# Tuning an antibody against a DUF4189 protein

The target is a DUF4189 domain-containing protein from Bradyrhizobium sp., or possibly one domain of it.

Target sequence: MKRIFAIAVLALFGSNGAFAKEITVKSWCPMTKASGIGKGATLEVARELAIKKCLANGGLSSCCPKFTRQI

The binder is an antibody Fv with a heavy chain (HC) and a light chain (LC), each numbered sequentially.

Starting design: VH: QVQLVQSGAEVKKPGASVKVSCKASGYTFTDDDMNWVRQAPGQGLEWIGVIVPLLDTTWLDQKFKDRVTITVDKSTSTAYMELSSLRSEDTAVYYCARQDKEHDVFDYWGQGTLVTVSS VL: EIVLTQSPATLSLSPGERATLSCRASESLLFEGIIFLNWFQQKPGQPPKLLIHAASTLASGVPSRFSGSGSGTDFTLTISSLEPEDFAVYFCQQNLIVPFTFGGGTKVEIK

The site spans two target loops, Pro30 to Thr32 and Gly58 to Cys63. Around them lie strand residues Trp28, Lys33, Phe67 and Arg69 and helix residues Leu55, Ala56 and Lys66.

All structures and binding outcomes here come from computation rather than measurement. Each round mutates the parent sequence, the best design so far, and is compared with it.

## Round 1

Problem: What does leucine in place of LC Ile34, in CDR-L1, do?

Solution: Predicted binding is essentially unchanged. Both side chains rest against target Lys66 and Phe67, so this spot seems to accept either branching pattern. The parent sequence stays.

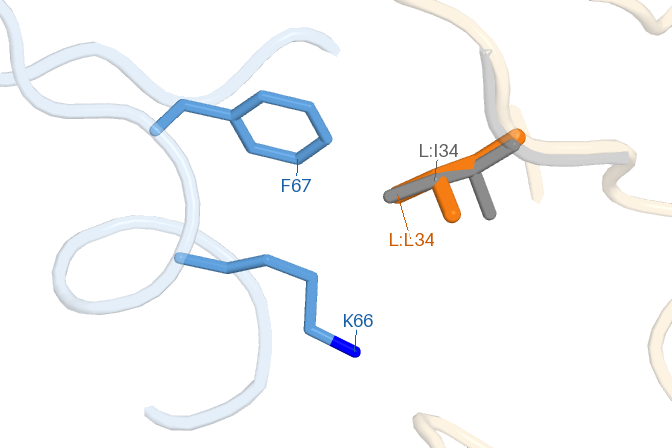
Leucine in place of LC Ile34 beside target Lys66 and Phe67, with the old side chain gray, the new one orange and target residues blue. Throughout, dashed lines are the polar contacts of just the one model drawn; the text goes by what most predictions agree on, which may be fewer bonds.

## Round 2

Problem: What follows from alanine in place of HC Asp33 (CDR-H1) and serine in place of HC Asp104 (CDR-H3)?

Solution: The pair is predicted to impair binding severely. In the parent sequence, Asp33 hydrogen-bonds to target Ser61 and Ser62, while Asp104 forms a salt bridge with target Lys66. The variant cannot be placed reliably, and this round cannot divide the blame.

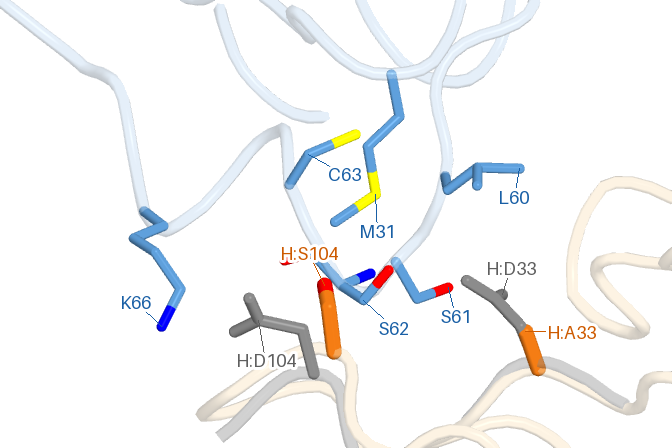
Alanine in place of HC Asp33 and serine in place of HC Asp104, overlaid on the parent's pose near target Met31, Ser61, Ser62 and Lys66.

## Round 3

Problem: How does the design fare with valine in place of HC Leu55 (CDR-H2) and methionine in place of LC Leu96 (CDR-L3)?

Solution: Modelled binding holds about level, and neither mutation is kept. Valine still touches target Leu55, and methionine, like leucine, only grazes target Pro30 and Met31. HC Thr57 gains contacts with the target helix while HC Asp33 and Gln99 lose some with the neighbouring loop, perhaps an even trade.

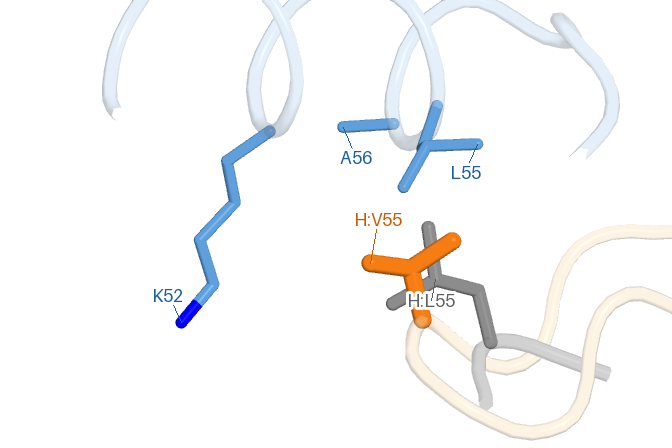
Valine in place of HC Leu55, with target Lys52, Leu55 and Ala56.

## Round 4

Problem: What happens with glycine in place of HC Asp56, in CDR-H2?

Solution: This mutation is predicted to improve binding and enters the parent sequence. Neither residue has a lasting target contact, and LC Ile97 loses touch with target Met31, so contacts do not explain the gain. Glycine may let the loop turn more comfortably.

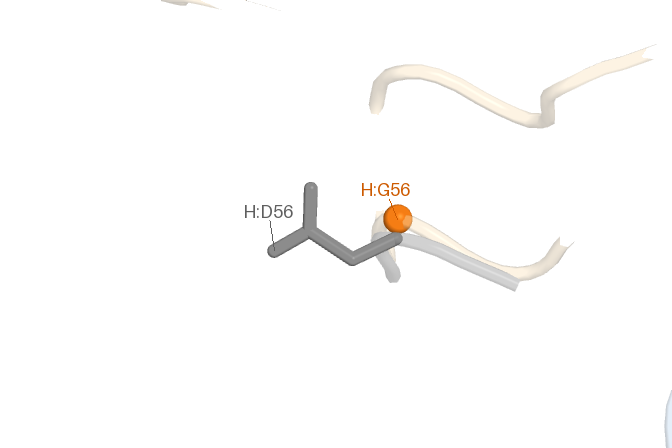
Glycine in place of HC Asp56, with no target residue close enough to draw.

## Round 5

Problem: What is the effect of histidine in place of LC Phe31, in CDR-L1?

Solution: Little changes in predicted binding, so the parent sequence stands. Phenylalanine lies against target Trp28, Pro30 and Phe67. Histidine's polar ring still meets Pro30 and Phe67 but hydrogen-bonds to Trp28, apparently a fair exchange. LC Glu32 also gains a salt bridge with target Arg69.

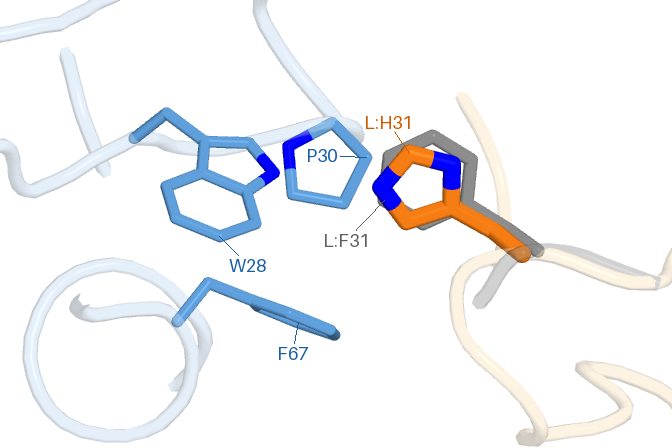
Histidine in place of LC Phe31, with target Trp28, Pro30 and Phe67.

## Round 6

Problem: What comes of asparagine in place of HC Asp33 and serine in place of HC Lys101 (CDR-H3)?

Solution: Together they are predicted to impair binding. Asparagine keeps hydrogen bonds to target Ser61 and Ser62 but loses the Ser62 backbone bond and the contact with Leu60. Serine only brushes target Ser61, which lysine leaned on. Either the lost charge at 33 or the shorter reach at 101 could be responsible.

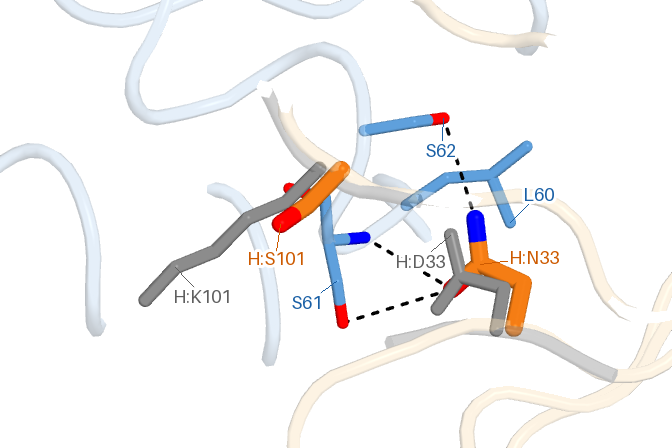
Asparagine in place of HC Asp33 and serine in place of HC Lys101, with target Leu60, Ser61 and Ser62.

## Round 7

Problem: How does tyrosine in place of HC Lys101 perform?

Solution: It is predicted to impair binding. Tyrosine touches target Ser61 as lysine does. Elsewhere, HC Trp59 stops resting against target Gly58, and LC Glu32 pairs with target Arg69. These shifts give no clear explanation, though lysine's charge or flexibility may matter.

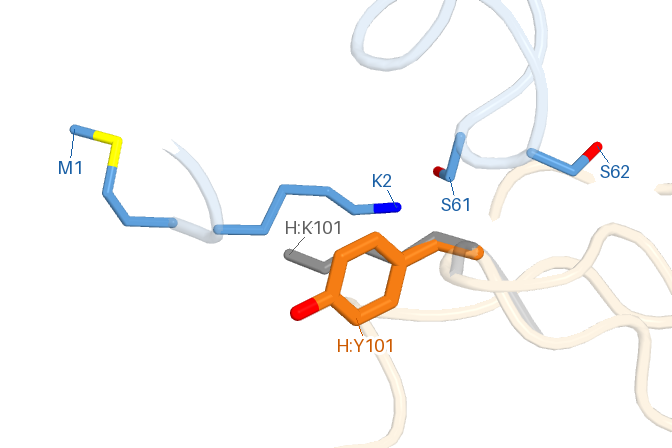
Tyrosine in place of HC Lys101, with target Met1, Lys2, Ser61 and Ser62.

## Round 8

Problem: What results from valine in place of LC Phe31 and phenylalanine in place of LC Val98 (CDR-L3)?

Solution: These mutations are predicted to impair binding greatly. No trustworthy pose emerges. Valine removes the ring facing target Trp28, Pro30 and Phe67, while phenylalanine adds bulk where the LC backbone hydrogen-bonds to that of target Met31. Either could disturb the fit.

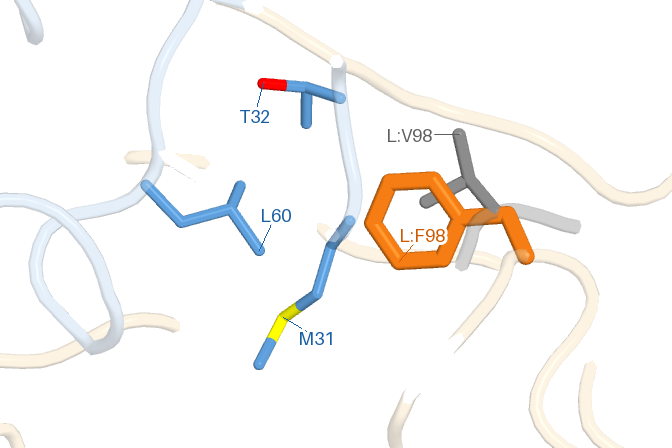
Phenylalanine in place of LC Val98, with target Met31, Thr32 and Leu60.

## Round 9

Problem: What about methionine in place of LC Phe31?

Solution: Methionine is predicted to impair binding. It reaches target Pro30 but gives up Trp28 and Phe67. LC Phe36 also loses target Phe67, and LC Leu96 loses a backbone hydrogen bond, present in this parent, to target Met31. A flexible hydrophobic chain seems a poor substitute for a flat ring.

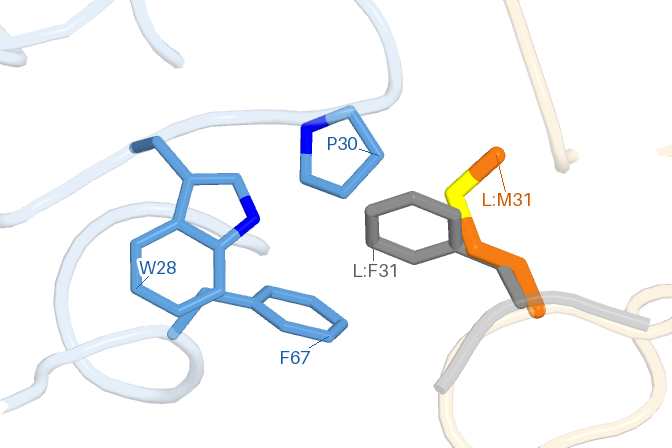
Methionine in place of LC Phe31, with target Trp28, Pro30 and Phe67.

## Round 10

Problem: What does alanine in place of HC Asp33 do alone?

Solution: It is predicted to impair binding sharply. As in round 2, no dependable pose is found, so this mutation suffices for a loss of that scale. A methyl group cannot accept hydrogen bonds from target Ser61 and Ser62, which suggests that aspartate anchors this loop.

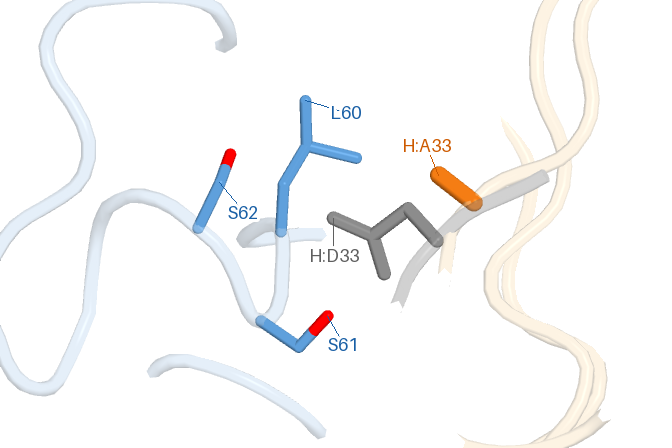
Alanine in place of HC Asp33, with target Leu60, Ser61 and Ser62.

## Round 11

Problem: How does alanine in place of LC Val98 affect the design?

Solution: The change is predicted to impair binding heavily. The backbone bond to target Met31 survives, but HC Trp59 loses its hold on target Gly58, and HC Asp33 loses a hydrogen bond to target Ser62. Valine may brace the neighbouring HC loops, a job that direct target contacts would not reveal.

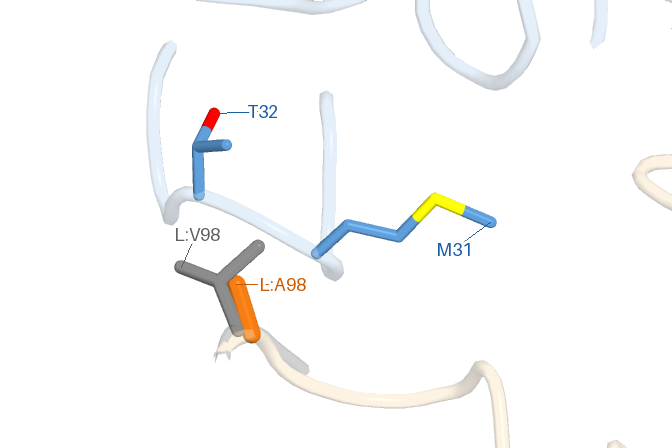
Alanine in place of LC Val98, with target Met31 and Thr32.

## Round 12

Problem: What is the outcome of asparagine in place of LC Phe31?

Solution: Asparagine is predicted to impair binding. It merely skims target Pro30 and misses Trp28 and Phe67, although LC Asn95 gains contact with target Met31. Histidine was tolerated where asparagine and methionine were not, so a ring probably matters more than polarity.

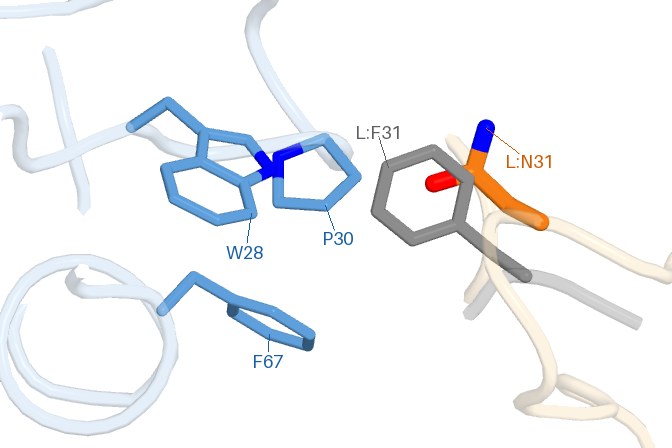
Asparagine in place of LC Phe31, with target Trp28, Pro30 and Phe67.

## Round 13

Problem: What happens when histidine in place of LC Phe31 accompanies isoleucine in place of LC Leu96?

Solution: The combination is predicted to improve binding, and both mutations join the parent sequence. Histidine repeats its round 5 contacts, isoleucine keeps the backbone bond to target Met31, and the HC Glu102 backbone gains a hydrogen bond to target Lys66. Histidine alone was neutral, which points to isoleucine, by itself or with histidine. Its branching near the backbone may steady CDR-L3.

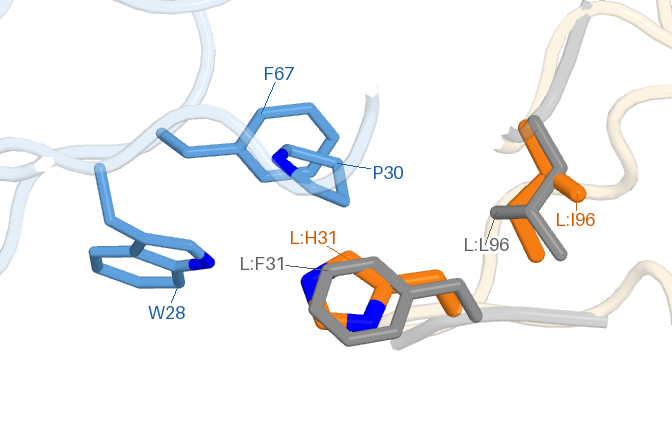
Histidine in place of LC Phe31 and isoleucine in place of LC Leu96, with target Trp28, Pro30 and Phe67.

## Round 14

Problem: How does glutamate in place of HC Asp33 compare?

Solution: It is predicted to impair binding markedly. Glutamate keeps the charge and the contacts with target Leu60, Ser61 and Ser62, while HC Val50 loses target Leu60. Contacts explain little of so large a drop, but the longer side chain may strain the fit.

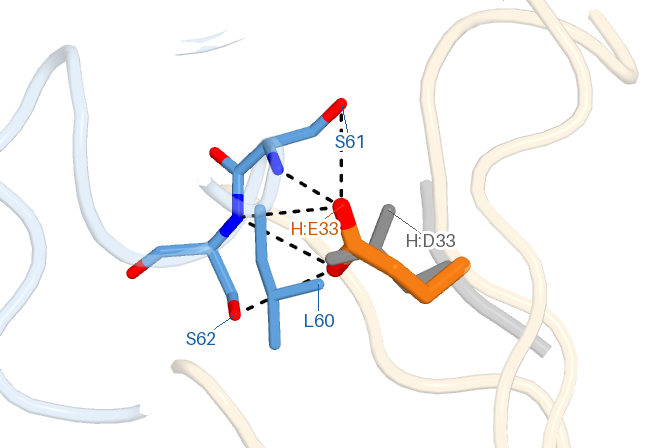
Glutamate in place of HC Asp33, with target Leu60, Ser61 and Ser62.

## Round 15

Problem: What does methionine in place of HC Asp104 bring?

Solution: It is predicted to improve binding substantially and is carried forward. In this parent, aspartate touches target Met31, Ser62 and Lys66 without the starting salt bridge. Methionine keeps Met31 and Lys66, leaves Ser62, and reaches Cys63 and Phe67. Filling this largely nonpolar patch apparently outweighs the hydrogen bonds lost from HC Asp33 to target Ser61 and from HC Gln99 to target Ser62.

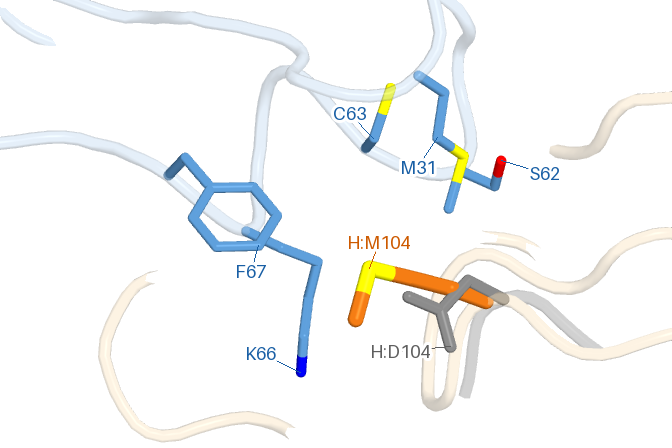
Methionine in place of HC Asp104, with target Met31, Ser62, Cys63, Lys66 and Phe67.

## Round 16

Problem: What is the effect of serine in place of HC Thr57 (CDR-H2) and proline in place of LC Ile96?

Solution: The two are predicted to impair binding and are dropped. Serine lacks threonine's faint contact with target Leu55 and Gly58. Position 96 loses its backbone bond to target Met31, and LC His31 comes away from target Trp28, Pro30 and Phe67. Proline may reshape the LC loops, but neither mutation is tested alone.

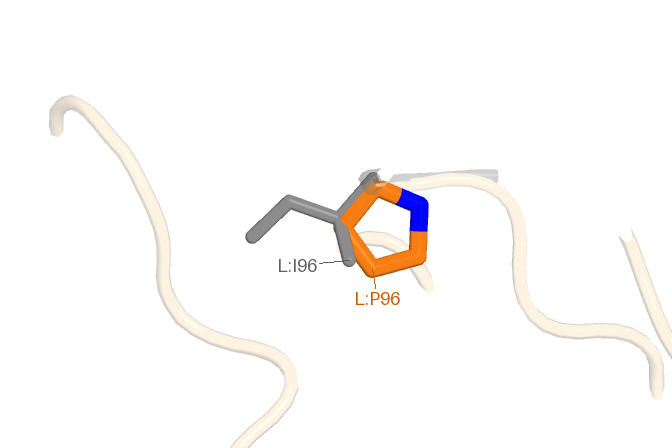
Proline in place of LC Ile96, with no target residue close enough to draw.

## The resulting design

The best design comes from round 15 and carries HC Gly56, HC Met104, LC His31 and LC Ile96. Its interface is modelled with confidence, and its predicted binding is far better than the starting design's.

Final design: VH: QVQLVQSGAEVKKPGASVKVSCKASGYTFTDDDMNWVRQAPGQGLEWIGVIVPLLGTTWLDQKFKDRVTITVDKSTSTAYMELSSLRSEDTAVYYCARQDKEHMVFDYWGQGTLVTVSS VL: EIVLTQSPATLSLSPGERATLSCRASESLLHEGIIFLNWFQQKPGQPPKLLIHAASTLASGVPSRFSGSGSGTDFTLTISSLEPEDFAVYFCQQNIIVPFTFGGGTKVEIK

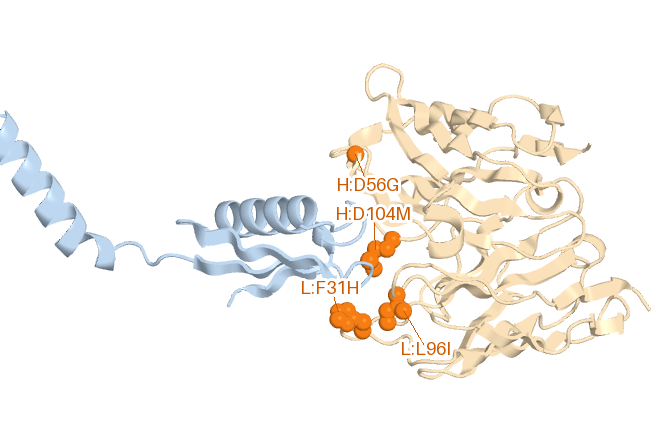
The final complex, with the target pale blue, the binder pale orange and the side chains that differ from the start as orange spheres.

## What this target wants

The predictions favor aspartate at HC 33, a short, charged hydrogen-bond acceptor for target Ser61 and Ser62. They favor nonpolar methionine at HC 104, against target Met31, Cys63, Lys66 and Phe67. At LC 31 they favor a ring, histidine or phenylalanine, facing target Trp28, Pro30 and Phe67.

Branched side chains suit LC 96 and 98, whose backbones bond to target Met31: isoleucine at 96, as tested with LC His31, and valine at 98. Glycine at HC 56 and lysine at HC 101 are also preferred, for less clear reasons.

The predictions argue against shortening or lengthening HC Asp33, removing the ring at LC 31, shrinking LC Val98, or putting tyrosine at HC 101. Proline at LC 96 is suspect, though it appears only in a pair.